Mutating a nanobody against a STAS domain-containing protein

The starting design is a 113-residue nanobody, modelled against a mostly helical patch on a STAS domain-containing protein from an unclassified Embleya. The target sequence may be just one domain of that protein.

Target: MYSCPSFTVTTVLAASSAVITVSGEIDVDAVPELEFALDRCLDQRSGVIRLDLGAVRFCDCAGLSALLRARLRAYGLGSTLLLHDVPPAVARLLTLTETDELFERRVAAA

Starting nanobody: DVQLQASGGGSVQAGGSLRLSCVASQNLSRINIVGWYRQVPGSQRERVALIIVDFVLYAGSVEGRFTISRDNAKNSIYLQMNNLKPEDSAVYYCRAADSGDYWGQGTQVTVSS

Modelled complex:
Amino acid sequence: MYSCPSFTVTTVLAASSAVITVSGEIDVDAVPELEFALDRCLDQRSGVIRLDLGAVRFCDCAGLSALLRARLRAYGLGSTLLLHDVPPAVARLLTLTETDELFERRVAAA
Amino acid sequence: DVQLQASGGGSVQAGGSLRLSCVASQNLSRINIVGWYRQVPGSQRERVALIIVDFVLYAGSVEGRFTISRDNAKNSIYLQMNNLKPEDSAVYYCRAADSGDYWGQGTQVTVSS
Repeated sequence: MYSCPSFTVTTVLAASSAVITVSGEIDVDAVPELEFALDRCLDQRSGVIRLDLGAVRFCDCAGLSALLRARLRAYGLGSTLLLHDVPPAVARLLTLTETDELFERRVAAA
Repeated sequence: DVQLQASGGGSVQAGGSLRLSCVASQNLSRINIVGWYRQVPGSQRERVALIIVDFVLYAGSVEGRFTISRDNAKNSIYLQMNNLKPEDSAVYYCRAADSGDYWGQGTQVTVSS
């Protein structure tokens, strides 16, 4: 009997910012739903998008690639994408690729 | 377990081009992270270009001039370097990373003005 999805994403939009909360496993199957949530925030002209990753249990290279694509899109639109509460599953990939600094430019506009 | 052999370095005048090659001892199709790094004596090794699955990332100093590619059929990673500048002079290292972290032996690029 299954009761928990392997991936969930919820979005809270404010006037000029957004919080996207992600849980479970960020793999190739999760990428479309994650990118849809990010695209929605970018379409709404969110200046700062906080991606809360504290409940993420697994992330692979497809997941990392999706985060990097989102960062590139955000940059091109003048938005800031911040990774919050980064778990070991994501941190190891950021360290391995030396891409953590791309997300850690802190604009604490809140 | 993956051994990488880098080649294609050499001396070239500013404005010239070089193409670096890196051949892997094993099939690269299962390796999701490949790239090129460079190091000048006395400095830290710096990321030049990286492919993460289908995402390509370049250092700002080389963007528009360098192109990374991979050919899984030939187990090879390439770096096409155009419009070379003296500050591009370095030892260039290829890298493959996934469950392991593997580096080539390096190939020297020297750009004279």

Every structure and outcome here comes from computer prediction, and none has been measured. Residues are numbered sequentially along each chain, without an antibody numbering scheme.

In CDR1, N32 and I33 rest on target C61, and I33 also reaches L96 and T97. Framework R47 hydrogen-bonds to the backbone of target T97 and E98, while R95 in CDR3 does the same at target L96.

In CDR2, L50 meets target T97, V53 meets C61 and L57 meets L102. I52 lies against target L64 and T97, with a backbone hydrogen bond to S65. D54 hydrogen-bonds to target S65 and forms a salt bridge with R69, and F55 covers target L68, R69 and L72.

Each step mutates the current lead, the best design so far, and is judged against it.

Q: Up, down or flat: how does I31→F + D98→E affect predicted binding?

A: Up, and this becomes the current lead. Position 31 in CDR1 has no stable target contact with either side chain. In CDR3, D98 has none either, but the longer glutamate reaches target C61. That extra reach may help, although the two mutations cannot be credited separately.

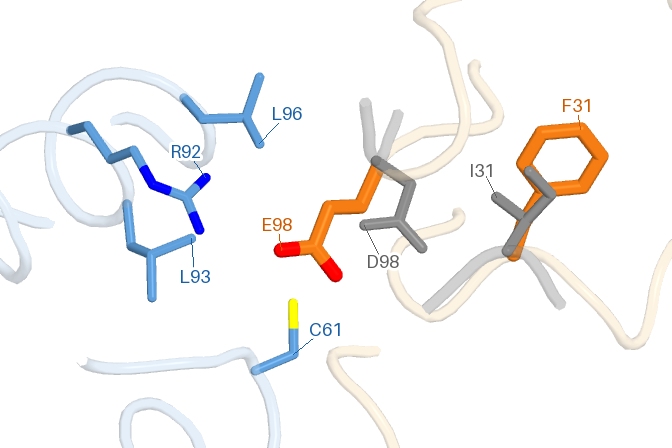
Nanobody I31→F + D98→E with target C61, R92, L93 and L96; old side chains are gray, new ones orange and target residues blue. Throughout, dashed lines are the polar contacts of just the one model drawn; the description keeps to bonds found in a majority of the models.

Q: Is F55→R a predicted upgrade?

A: No, a large downgrade. The phenylalanine ring covers target L68, R69 and L72, whereas the arginine variant cannot be placed reliably on the target. A positive charge is probably a poor match for two leucines and another arginine.

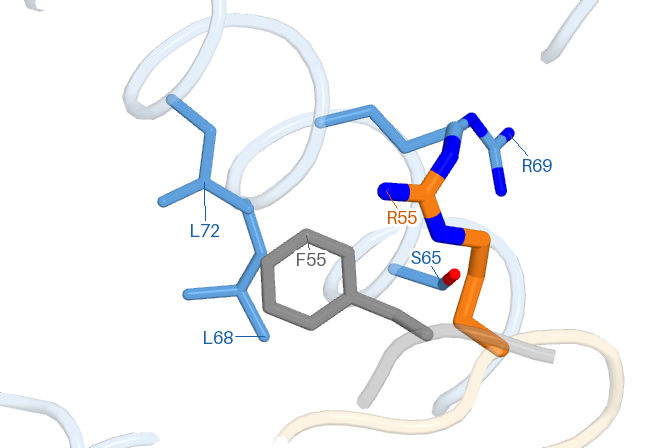
Nanobody F55→R with target S65, L68, R69 and L72.

Q: Is R95→M favourable or unfavourable for modelled binding?

A: Strongly unfavourable. Methionine cannot donate arginine's hydrogen bond to the backbone of target L96, and finds no lasting contact of its own. Nanobody I52 gains packing against target S65, but nanobody E98 leaves target C61. The arginine seems to anchor CDR3.

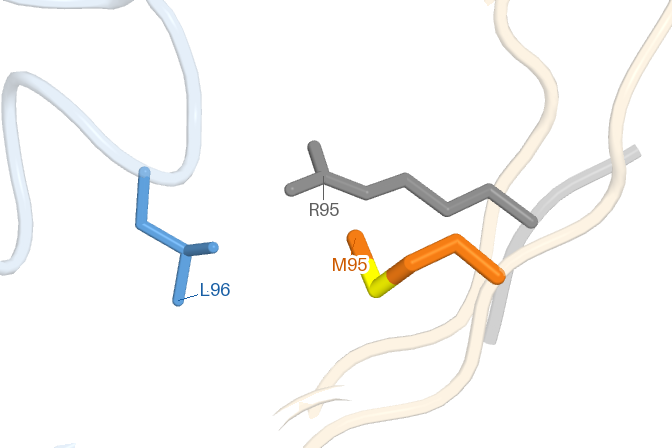
Nanobody R95→M with target L96.

Q: Does V53→I + F55→V send predicted binding up, down or nowhere?

A: Far down. I53 adds target A62 and S65 to valine's contact with C61, but V55 reaches only S65 and L68, giving up R69 and L72. Nanobody I52 loses its backbone hydrogen bond, and nanobody E98 its contact with C61. Losing the ring's broad coverage is a plausible cause, though it is not isolated.

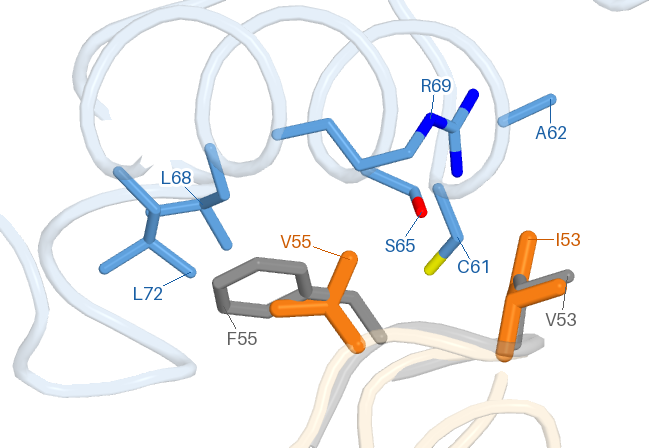
Nanobody V53→I + F55→V with target C61, A62, S65, L68, R69 and L72.

Q: Is E98→M expected to be an upgrade?

A: No, a downgrade. Methionine keeps target C61 and adds L93 and L96, while nanobody I52 loses its backbone hydrogen bond to S65. More hydrophobic contact does not pay here, perhaps because an acid better suits the nearby target R92.

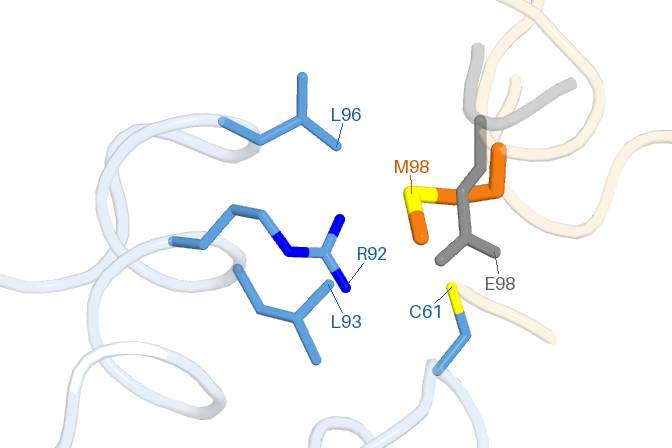
Nanobody E98→M with target C61, R92, L93 and L96.

Q: State whether L57→S + E98→F is predicted to be favourable or unfavourable.

A: Very unfavourable. The small, polar serine only grazes target L102, where leucine makes a hydrophobic contact. F98 spreads from target C61 onto L93 and L96, as methionine does, and nanobody F55 picks up S65. Either the weakened leucine pairing or the missing acid could be responsible.

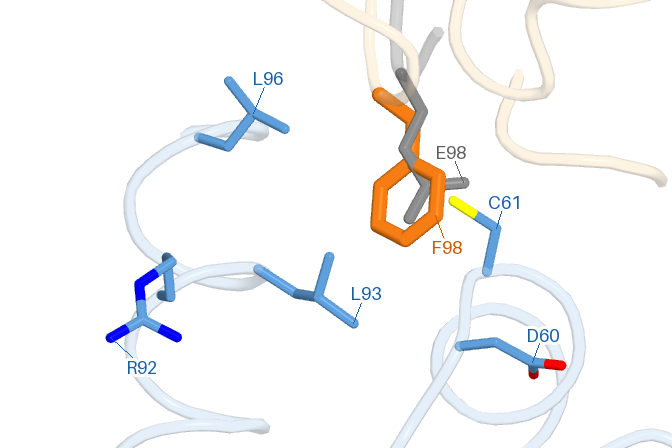
Nanobody E98→F with target D60, C61, R92, L93 and L96.

Q: Up, down or flat: what does I52→L + E98→L do to computed binding?

A: Sharply down. L52 keeps target L64 and the backbone bond to S65, but trades T97 for packing on C61 and S65. Nanobody D54 loses its hydrogen bond to S65, so the different branching may disturb the loop. L98 adds target L93 and L96, again without a net benefit.

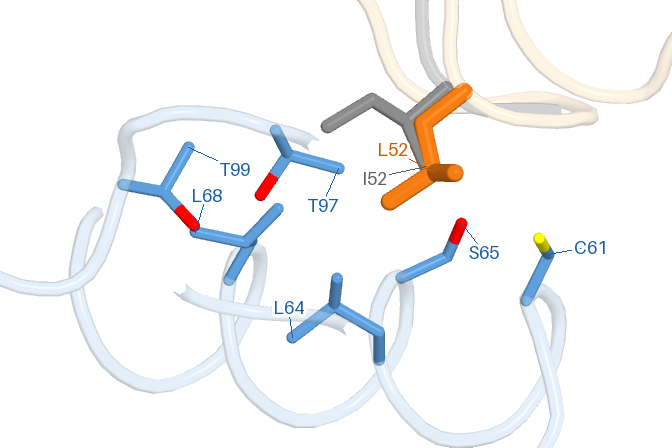
Nanobody I52→L with target C61, L64, S65, L68, T97 and T99.

Q: Is N32→H + D54→H an upgrade in the model?

A: No, a major downgrade. H32 sits on target C61 just as asparagine does. H54 merely brushes target S65, forfeiting the hydrogen bond there and the salt bridge to R69, and nanobody E98 slips off C61. The lost polar bonds are the likelier explanation, but H32 is not cleared.

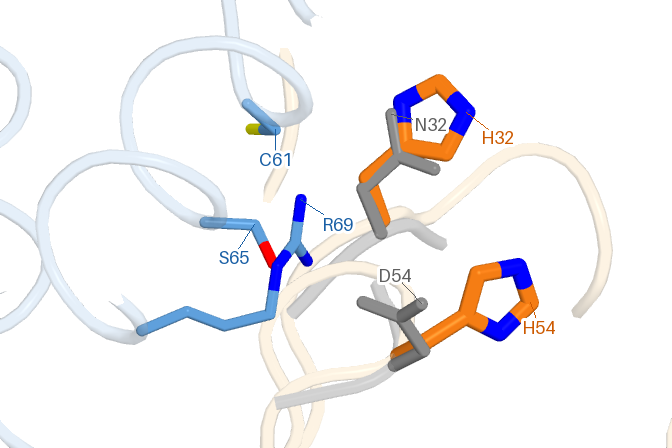
Nanobody N32→H + D54→H with target C61, S65 and R69.

Q: For predicted binding, is L50→Q + F55→Y favourable or unfavourable?

A: Highly unfavourable. Q50 replaces packing against target T97 with a hydrogen bond to its backbone, and Y55 keeps L68 and R69 but loses L72. Nanobody Y37 gains packing and a hydrogen bond with target E98, while the nanobody's own E98 leaves C61. The new polar bonds apparently fail to repay the lost hydrophobic packing.

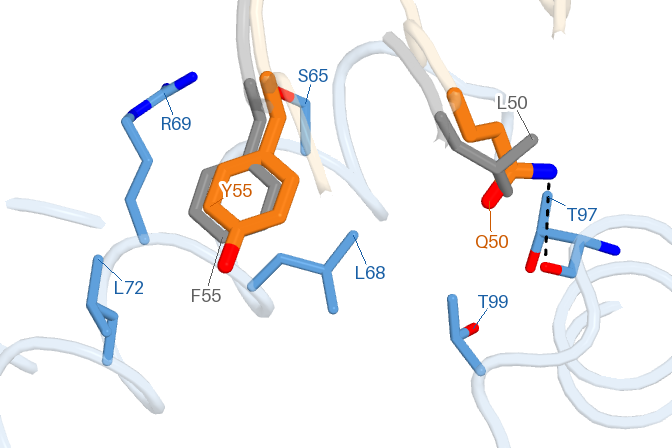
Nanobody L50→Q + F55→Y with target S65, L68, R69, L72, T97 and T99.

Q: With D54→Y + F55→V, is expected binding up, down or flat?

A: Down by a wide margin. Both new residues lie against target S65 and form backbone hydrogen bonds with it, but the salt bridge to R69 is gone. V55 touches target L68 and R69, leaving L72 to nanobody L57, and nanobody E98 loses C61. This rearrangement seems a poor substitute for an acid beside a ring.

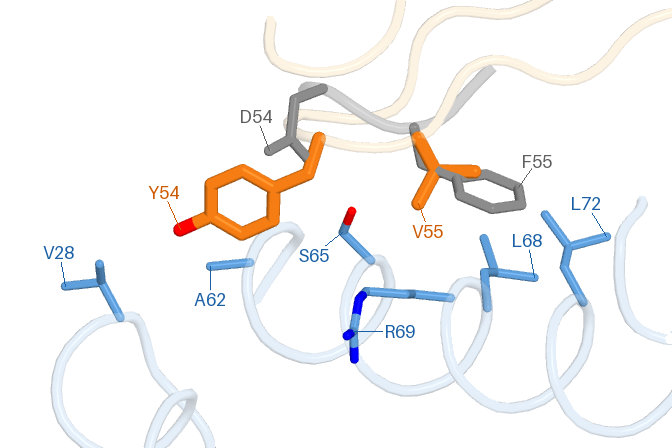
Nanobody D54→Y + F55→V with target V28, A62, S65, L68, R69 and L72.

Q: Does the prediction make F55→W + L57→P an upgrade?

A: No, a steep downgrade. The current lead uses these positions to cover target L68, R69, L72 and L102, but the variant has no trustworthy pose from which to read contacts. Tryptophan may be too bulky, or proline may distort the CDR2 backbone.

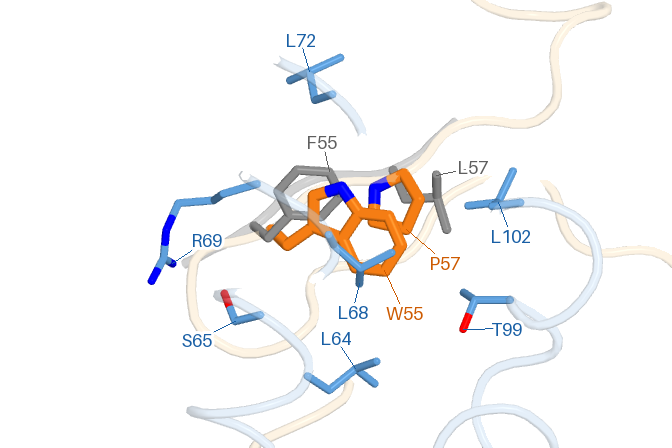
Nanobody F55→W + L57→P, laid onto the earlier design's pose, with target L64, S65, L68, R69, L72, T99 and L102.

Q: Is V56→I + Y58→L computed to be favourable or unfavourable?

A: Favourable, and it becomes the current lead, keeping F31 and E98. Neither CDR2 position holds a steady contact with the target before or after, so their contacts do not explain the gain. They flank L57 and may influence the loop's shape.

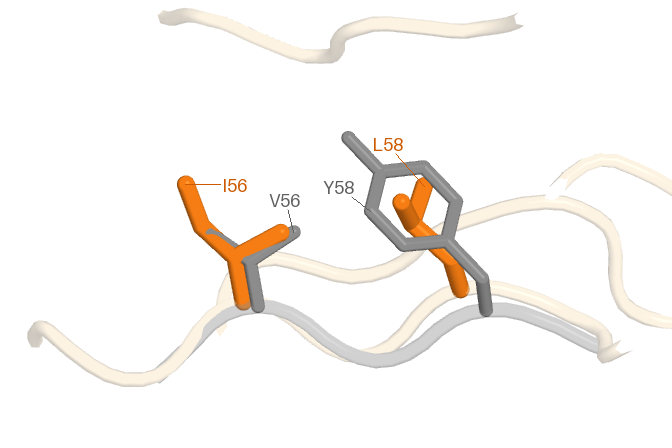
Nanobody V56→I + Y58→L, with no target residue close enough to be drawn.

Q: Up, down or flat: how does F31→I + E98→D affect predicted binding?

A: Down. Position 31 stays out of contact either way. In the current lead, nanobody E98 now touches target C61 and L96 and forms a salt bridge with R92, whereas aspartate hardly reaches C61. The charge is unchanged, which suggests that length matters, though position 31 may also contribute.

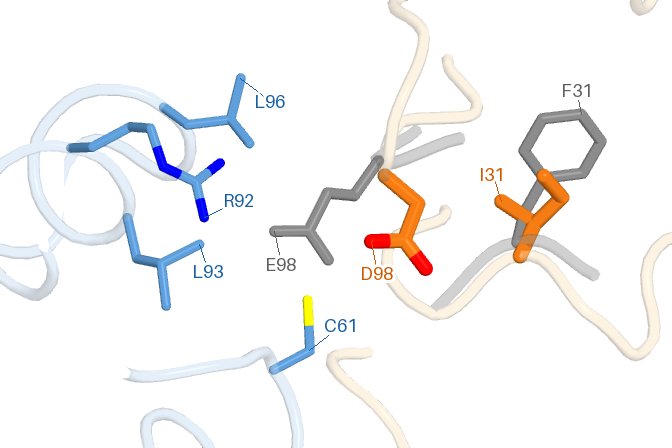
Nanobody F31→I + E98→D with target C61, R92, L93 and L96.

Q: Is V53→W + D54→L a predicted upgrade?

A: No, more of a sidegrade, and the current lead stays. W53 extends from target C61 across A62 and S65. L54 only skims target S65, losing the hydrogen bond and the R69 salt bridge. A gain from the ring may be cancelling the loss of the acid.

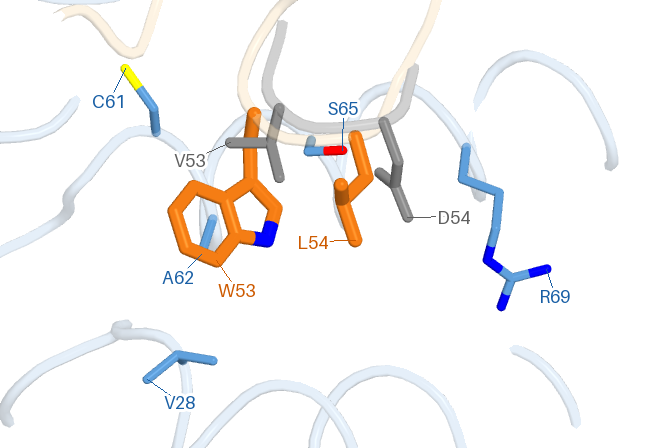
Nanobody V53→W + D54→L with target V28, C61, A62, S65 and R69.

Q: State whether I56→V + G100→D is favourable or unfavourable for modelled binding.

A: Unfavourable. Neither position has a lasting target contact in either design, yet nanobody E98 loses target C61 and its salt bridge to R92. Replacing a flexible glycine with a second acid nearby may displace it, although the reversal at 56 could also matter.

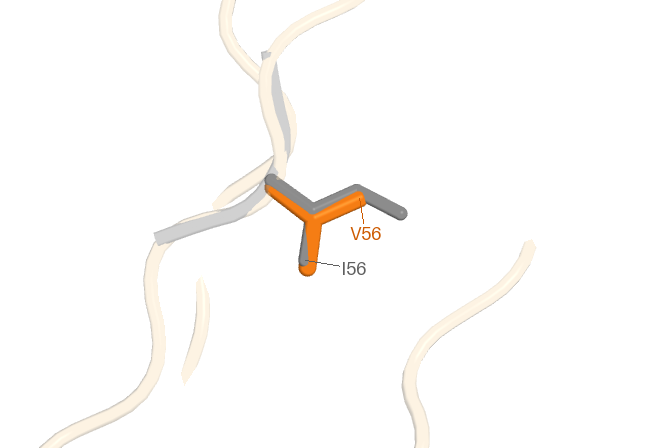
Nanobody I56→V, with no target residue close enough to be drawn.

Q: Does V53→Y move predicted binding up or down, or leave it flat?

A: Up, making this the current lead. Valine touches only target C61, while tyrosine covers C61, A62 and S65. Nanobody I52 loses its backbone hydrogen bond to S65, but D54 keeps its bonds. This mutation acts alone, and a flat ring plausibly fits well over these small helical side chains.

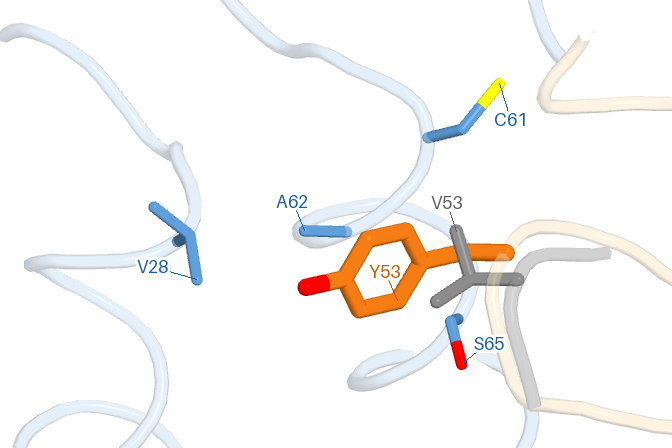
Nanobody V53→Y with target V28, C61, A62 and S65.

The best design overall carries I31→F + V53→Y + V56→I + Y58→L + D98→E. It is predicted to bind far better than the start, with a confidently modelled interface.

Final nanobody: DVQLQASGGGSVQAGGSLRLSCVASQNLSRFNIVGWYRQVPGSQRERVALIIYDFILLAGSVEGRFTISRDNAKNSIYLQMNNLKPEDSAVYYCRAAESGDYWGQGTQVTVSS

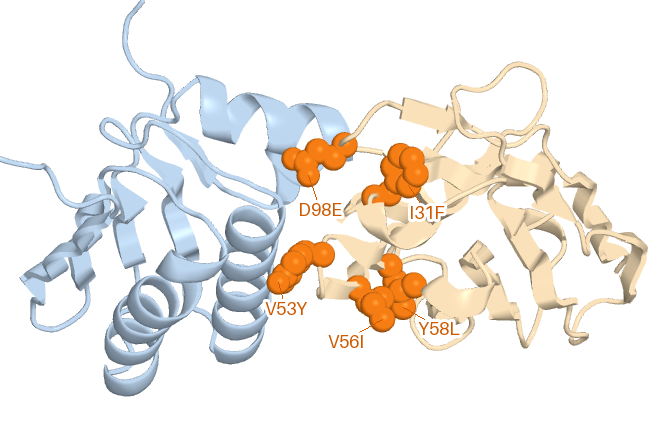
The whole final complex, with the target pale blue, the nanobody pale orange and side chains that differ from the start as orange spheres.

The predictions favour a broad CDR2 surface against this target: tyrosine at 53 over target C61, A62 and S65, and phenylalanine at 55 over L68, R69 and L72. They also favour keeping hydrophobic L50, I52 and L57 against target T97, L64 and L102, though these are changed only in pairs with other positions. Nanobody N32, I33 and R47 keep their contacts in the final design. F31, I56 and L58 accompany gains without touching the target, so their individual worth is uncertain.

Among charged residues, the predictions favour nanobody R95 for the backbone of target L96, aspartate at 54 for target S65 and R69, and glutamate at 98 to reach target R92. They argue against methionine at 95, a positive charge at 55 and, less directly, any other replacement tried for F55. A shorter or hydrophobic side chain at 98 is also best avoided, even where it adds contacts.